The surface we set out to cover belongs to an ArsR family transcriptional regulator from Campylobacter. It is a largely hydrophobic patch, running from the helices near the start of the chain to a strand near its end, with several lysines and glutamates among the greasy side chains.

The target sequence was: MEAILRAFLGKKYDIMKVLAENAGENGICLLTIAQVCELAKASKPTVIACFKELESKGVLKRLSNGCYEIVKYKS

We began with this 74-residue minibinder: MTKEEAVAVIMKAMIPSLVEDHLKEGERKRKAERLVKEFEEAMDKGKSPEALTKLFERIALEIIEIILEYRAAQ

Modelled complex:
């Protein structure tokens, strides 16, 4: 499953996986963009674009620099 | 929110990305969008993270099959 998802989603798969793996009990991810780049092995523009997509879908909310919330609402 | 619930929310985001990245407007995209809705409805009904993971795997593979069929028809 992982390999086929990566083939079709590219680095978005790795970035999203990093977010899910680093979520605290309240859905809070304490990650800077630089840390996500390192963990997902992705460029900064790629990570920023992925985060913007997730924010537009209402799945991710930036609380402050290095602090993001995974949002359960709005299905 | 548990970590398992966070994983499910991220899965909800992955499925529409597959559709938007690979399918143009038309019947195939609408078929795939119905699968997206199926996952969203299961999440809204409060299905367990284990059930959502199994559903995600099925739906993701079905959407990928639609993408491959679309590419073959070009």
């Amino acid at each position: 499953m992982e390999a086929i998802l990566r083939a079709f989603l590219g680095k978005k798969y790795d970035i999203m996986k990093v977010l899910a793996e680093n979520a605290g009990e309240n859905g809070i991810c304490l990650l800077t963009i630089a840390q996500v780049c390192e963990l997902a092995k992705a460029s900064k523009p790629t990570v920023i674009a992925c985060f913007k997509e997730l924010e537009s879908k209402g799945v991710l909310k930036r609380l402050s620099n290095g602090c993001y919330e995974i949002v359960k609402y709005k299905s | 929110m548990t970590k398992e619930e966070a994983v499910a929310v991220i899965m909800k985001a992955m499925i529409p990305s597959l559709v938007e990245d690979h399918l143009k407007e038309g019947e195939r995209k609408r078929k795939a969008e119905r699968l997206v809705k199926e996952f969203e409805e299961a999440m809204d009904k409060g299905k367990s993270p284990e059930a959502l993971t199994k559903l995600f795997e099925r739906i993701a593979l079905e959407i990928i099959e639609i993408i491959l069929e679309y590419r073959a028809a070009q």

Every structure here was computed, and every verdict on binding came from a prediction about the interface, not from a measurement.

The binder's first helix lay across target residues L9, M16, A20, V59 and I70, while its third helix covered target M1, I4, L5 and F8. In each round, a script made one or two swaps in the best design so far, which I'll call the parent sequence.

## Round 1: position 17

S to G at position 17, when placed in the parent sequence, shifted predicted binding sharply for the worse. The binder's serine had hydrogen-bonded to target E53 and K57. With glycine, the binder could not be placed reliably, so there were no new contacts to inspect. Glycine lacks the hydroxyl and also tends to loosen a helix, and either could have contributed.

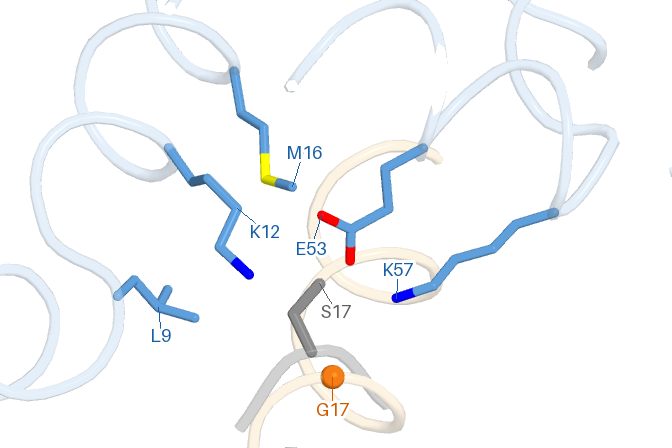
S to G at binder position 17, with the old side chain in gray, the new residue in orange, and target residues including E53 and K57 in blue. Throughout, dashed lines are the polar contacts of just the one model drawn; the discussion ignores those that don't recur across predictions.

## Round 2: positions 3 and 21

Swapping K to R at position 3 and D to N at position 21 hurt predicted binding. Binder K3 had hydrogen-bonded to the backbone of target E21, whereas the arginine only grazed A20 and E21. Binder D21 had formed a salt bridge with target K12, and the neutral asparagine merely brushed K12 and F8. With both polar links gone, this round alone could not divide the blame.

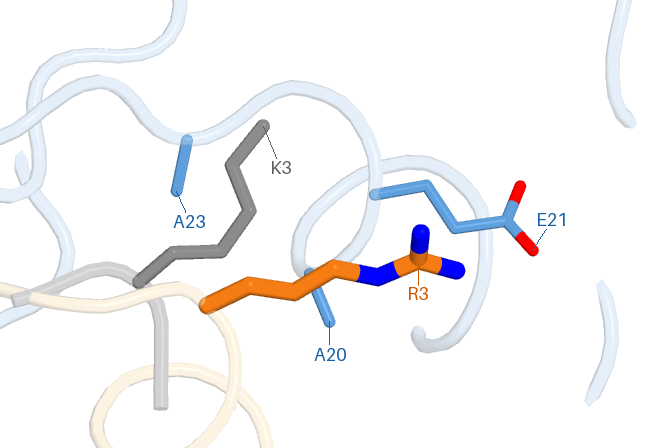
K to R at binder position 3, beside target A20, E21 and A23.

## Round 3: positions 9 and 12

With V to D at position 9 and K to W at position 12, predicted affinity went steeply down. Binder V9 had rested against target I70, V71 and K72, while binder K12 had hardly reached K72. No trustworthy arrangement of the complex emerged. A charge on a hydrophobic patch was a plausible cause, though the tryptophan could not be cleared.

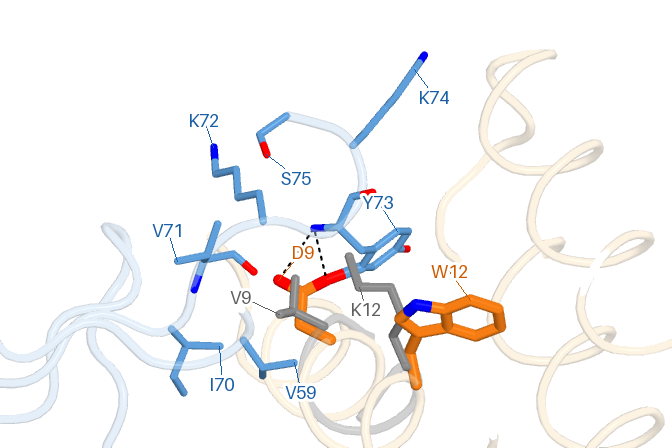
V to D at binder position 9 and K to W at position 12, with target V59 and the stretch from I70 to S75.

## Round 4: position 3

We assessed K to R at position 3 alone, and the binder was predicted to outperform the parent sequence. The arginine kept the hydrogen bond to the backbone of target E21 and added one to that of A23, probably because its broad guanidinium group can reach several carbonyls. Elsewhere, binder R71 settled against target F8. This swap was carried forward.

The design in round 2 differed from this one only by its asparagine at position 21. That swap had therefore been the liability, presumably through the lost salt bridge.

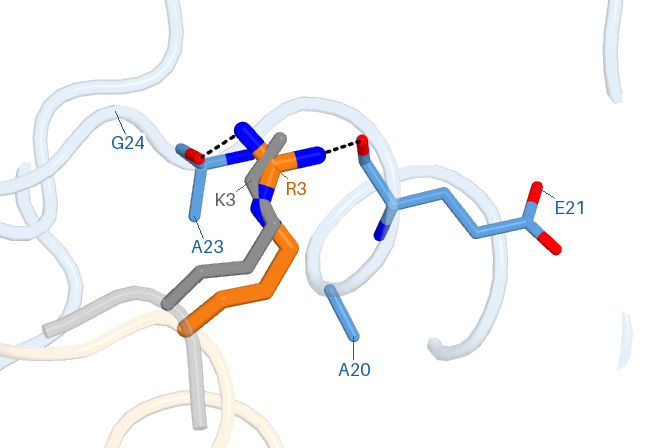
K to R at binder position 3, near target A20, E21, A23 and G24.

## Round 5: positions 57 and 71

E to K at position 57 and R to L at position 71, once in the parent sequence, moved modelled binding in a strongly unfavorable direction. Binder residue 57 touched target M1 both before and after, but the shorter leucine at 71 lost most of the arginine's contact with target F8. That loss, the charge reversal at 57, or both may have been responsible.

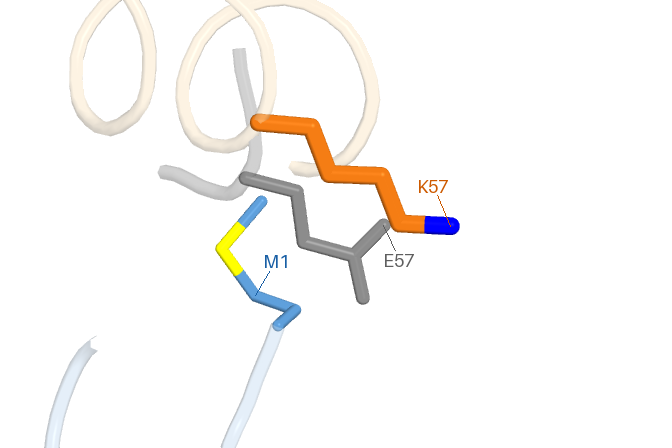
E to K at binder position 57, next to target M1.

## Round 6: positions 9 and 68

The pair V to F at position 9 and L to I at position 68 badly hurt predicted binding. In the parent sequence, V9 sat against target V59, I70 and K72, but the phenylalanine lay on K72 and Y73, as though too large for the original spot. Meanwhile, isoleucine at 68 only skimmed target F8, which the leucine had covered. Either disturbance could have been costly.

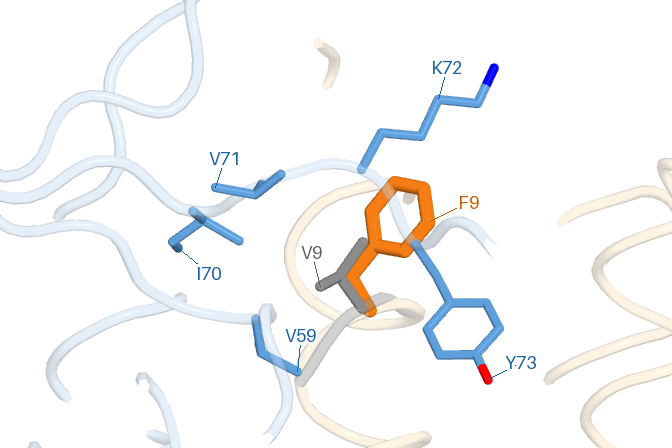
V to F at binder position 9, with target V59, I70, V71, K72 and Y73.

## Round 7: positions 18 and 21

For L to Q at position 18 with D to F at position 21, computed affinity fell a long way. Binder L18 had nestled against target F8 and L9, and binder D21 had paired with target K12. The variant had no dependable bound structure. The likely trouble was chemical mismatch, with a polar group facing hydrophobic residues and a ring replacing a lysine's charged partner.

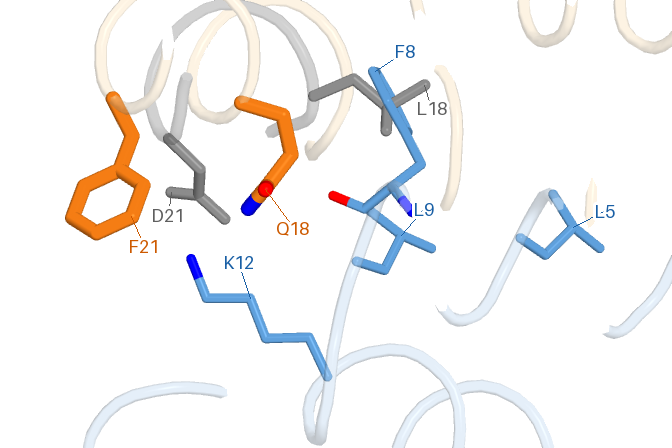
L to Q at binder position 18 and D to F at position 21, with target L5, F8, L9 and K12.

## Round 8: position 13

We tried A to M at position 13, and the binder underperformed the parent sequence in the prediction. The alanine had touched target V59, and the methionine reached M16 and L54 as well. However, binder R71 left target F8, and binder D21 came close to the similarly charged target E53. Perhaps the added bulk nudged the whole binder, costing more than the new contacts repaid.

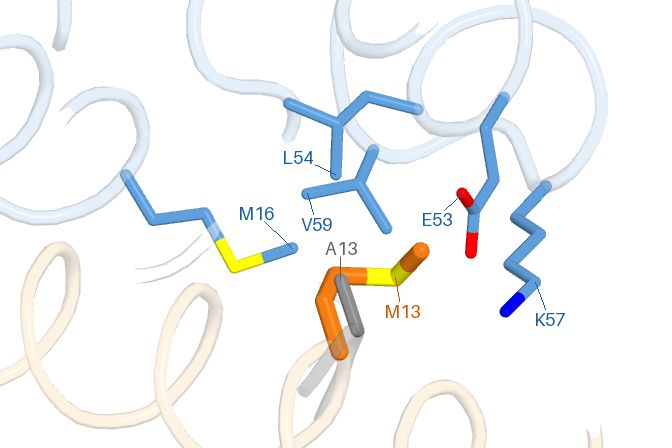
A to M at binder position 13, among target M16, E53, L54, K57 and V59.

## Round 9: position 52

Placing L to Y at position 52 in the parent sequence shifted expected binding unfavorably. Neither residue, on the binder's third helix, made lasting contact with the target, so the contacts did not explain the result. The larger, more polar ring may have disturbed the binder's own fold.

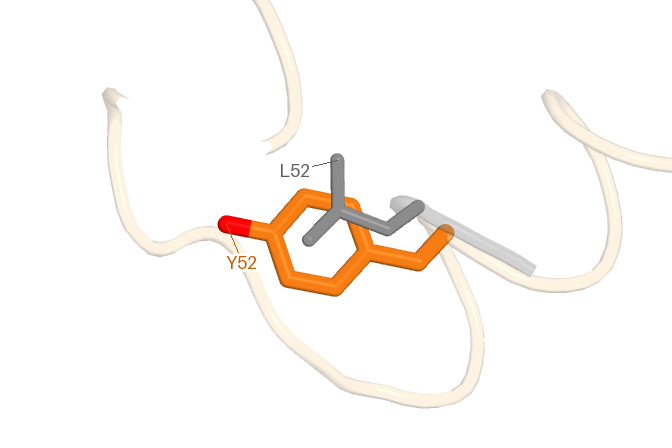
L to Y at binder position 52, with no target residue near enough to show.

## Round 10: position 15

The I to L swap at position 15 helped predicted binding and was carried forward. Neither side chain consistently touched the target, so again the contacts offered no explanation. Leucine generally suits a helix better than the beta-branched isoleucine, and it may have steadied the binder's first helix. The parent sequence now held R3 and L15.

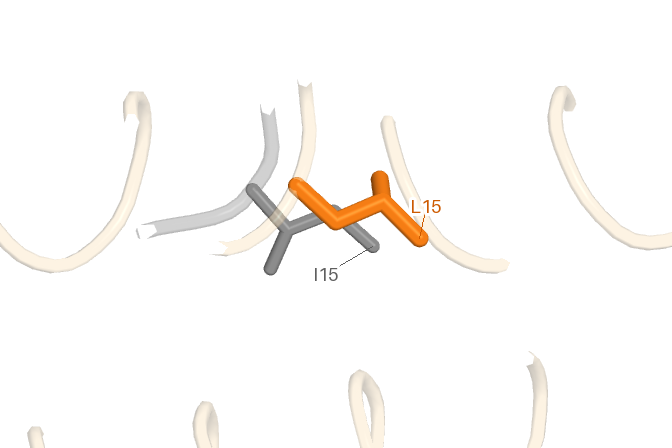
I to L at binder position 15, with no target residue close enough to draw.

## Round 11: position 9

With V to K at position 9, predicted affinity dropped heavily. The valine had contacted target I70 and K72. The lysine kept only I70, and binder E5 lost its salt bridge to target K72, perhaps because a new positive charge had arrived nearby. This swap showed that position 9 mattered by itself. A preference for a compact hydrophobic residue would also fit the paired swaps that had put aspartate and phenylalanine there.

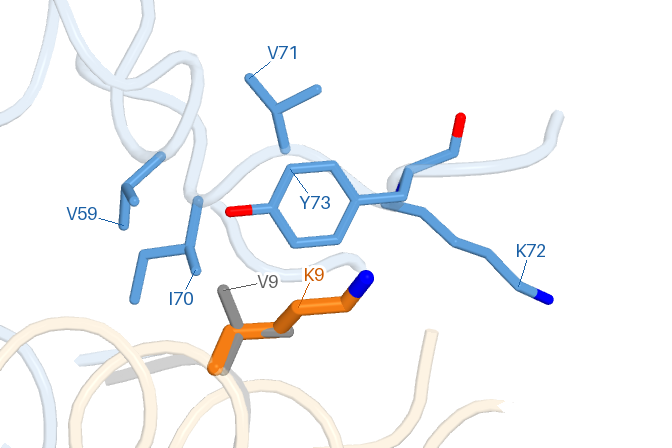
V to K at binder position 9, facing target V59 and residues I70 to Y73.

## Round 12: position 18

We assessed L to W at position 18, and the binder was predicted to fall far short of the parent sequence. The leucine had fitted against target F8 and L9, but with tryptophan the binder's placement became uncertain. Being hydrophobic was apparently not enough. Taken with the earlier glutamine, this suggested a site suited to something both nonpolar and leucine-sized.

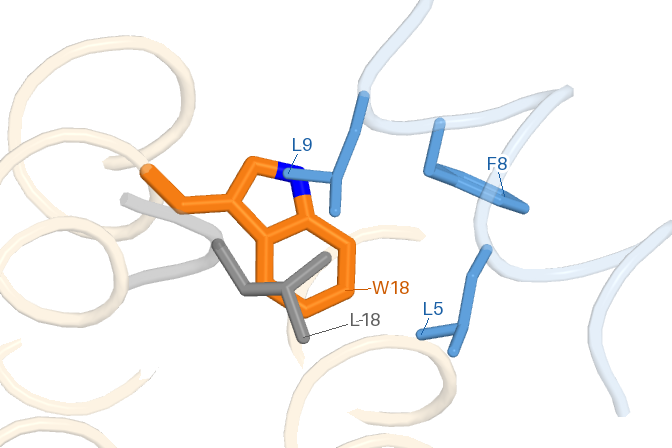
L to W at binder position 18, beside target L5, F8 and L9.

## Round 13: position 61

L to I at position 61, when placed in the parent sequence, left modelled binding about where it was. Both side chains leaned on target M1 from the binder's third helix, and that flexible terminal methionine could plausibly accommodate either shape. With no clear gain, the leucine stayed.

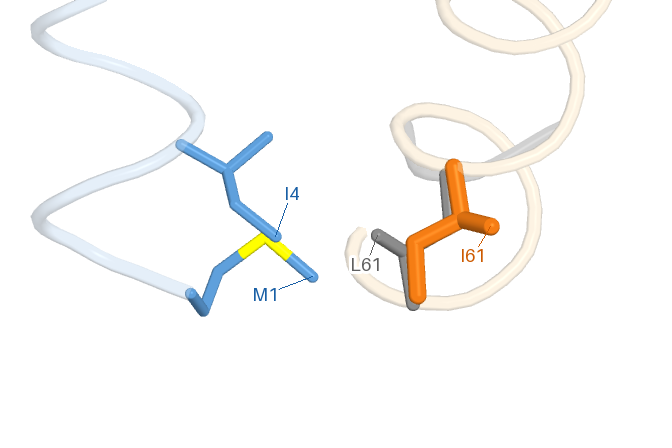
L to I at binder position 61, near target M1 and I4.

## Round 14: positions 1 and 57

Swapping M to H at position 1 and E to Y at position 57 hurt computed binding. The binder's M1 had made a backbone hydrogen bond with target N26 and lain against N26, I70, V71 and K72, and histidine held none of these contacts. The tyrosine at 57 still touched the target's M1. The loosened binder tip looked the likelier cause, but neither swap was tested alone.

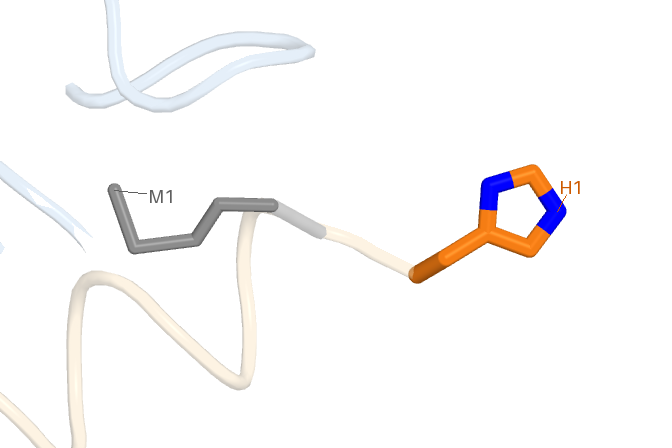
M to H at binder position 1, with the old binder overlaid on the new pose and no target residue near enough to draw.

## Round 15: position 10

For I to V at position 10, predicted affinity went down. The binder's isoleucine had spanned target M16, A20 and I70. Valine, one carbon smaller, kept the first two but no longer reached I70, and a new hydrogen bond from binder S17 to target K12 did not make up the difference. This position seemed to need enough length to bridge the target's helix and strand.

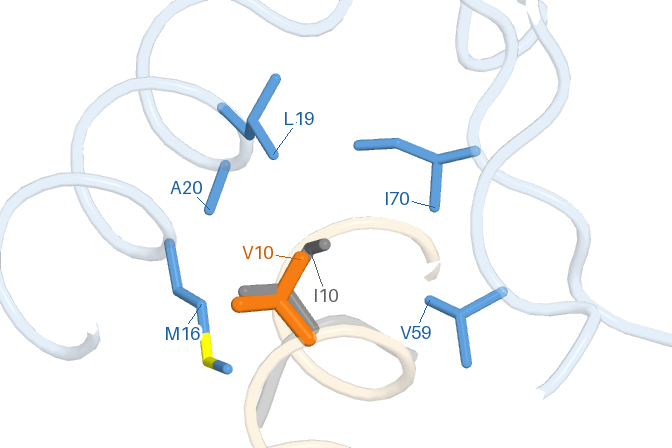
I to V at binder position 10, among target M16, L19, A20, V59 and I70.

## Round 16: positions 3 and 16

We assessed R to K at position 3 with P to V at position 16, and the binder was predicted to outperform the parent sequence by a wide margin. By then R3 was hydrogen-bonding only to the backbone of target A23, whereas the restored lysine reached the backbones of both E21 and A23. The proline had scarcely met target K57, and the valine sat against it.

Proline cannot donate a backbone hydrogen bond, so replacing it may also have regularized the first helix, although the valine was never tested alone. The gain came even though binder S17 lost its hydrogen bond to target E53 and binder D21 moved near that same negative charge. Both swaps were carried forward.

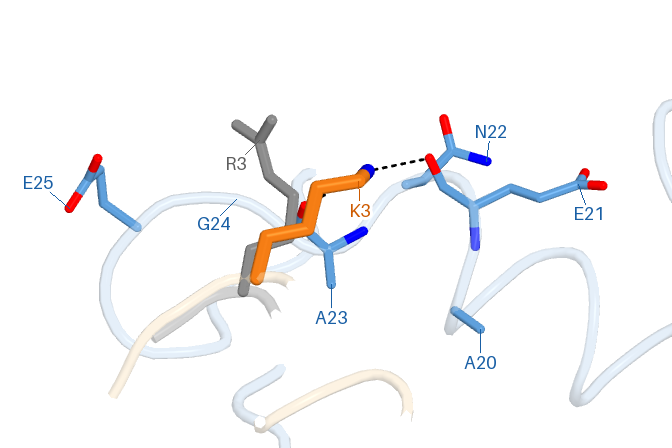
R to K at binder position 3, alongside target residues A20 to E25.

## Round 17: position 5

E to Q at position 5, introduced into the parent sequence, left predicted binding essentially unchanged. The glutamate's salt bridge to target K72 disappeared, the glutamine found no regular partner, and binder M1 came away from target I70. That bridge apparently contributed little, as is common for charge pairs exposed to water. The swap was not kept.

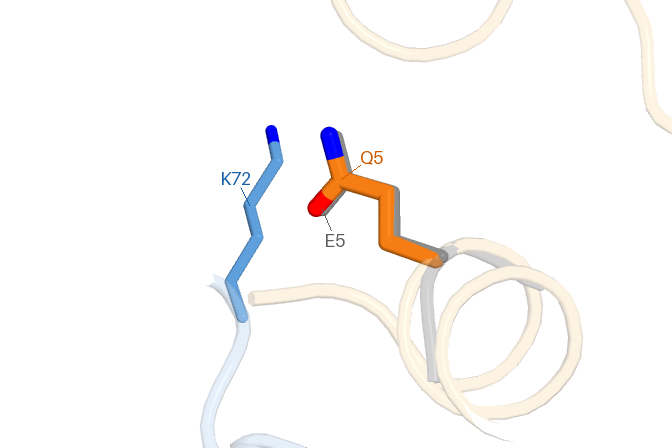
E to Q at binder position 5, next to target K72.

## The final design

The best design came from round 16, and its predicted binding was far better than that of the start. Because position 3 had returned to lysine, it differed only by I to L at position 15 and P to V at position 16.

Its sequence was: MTKEEAVAVIMKAMLVSLVEDHLKEGERKRKAERLVKEFEEAMDKGKSPEALTKLFERIALEIIEIILEYRAAQ

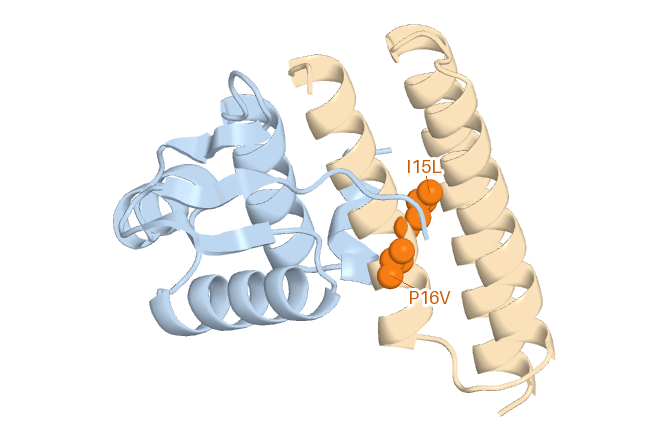
The whole final complex, with the target in pale blue, the binder in pale orange, and the side chains that differ from the start as orange spheres.

So what did this target want from a binder? The predictions favored closely sized hydrophobic residues along the binder's first helix: a compact valine at 9 against target I70 and K72, an isoleucine at 10 long enough to reach I70, a small alanine at 13 against V59, and a leucine at 18 against F8 and L9. Binder M14, H22, F56, I64 and I67 also lined the interface but were never varied, while L68 and R71 helped cover target F8.

Among the polar contacts, the predictions favored an aspartate at binder position 21, opposite target K12, and a basic residue at 3 that could reach the backbone of target E21 and A23. They tolerated glutamine at 5 and isoleucine at 61. They also preferred a first helix with leucine at 15 and, alongside K3, valine in place of proline at 16.

The swaps they disfavored on their own were lysine at 9, a shorter side chain at 10, extra bulk at 13 or 18, glycine at 17, asparagine at 21 and tyrosine at 52. On this surface, predicted binding seemed to depend more on the fit of each side chain, and on the helix holding it, than on simply adding contacts.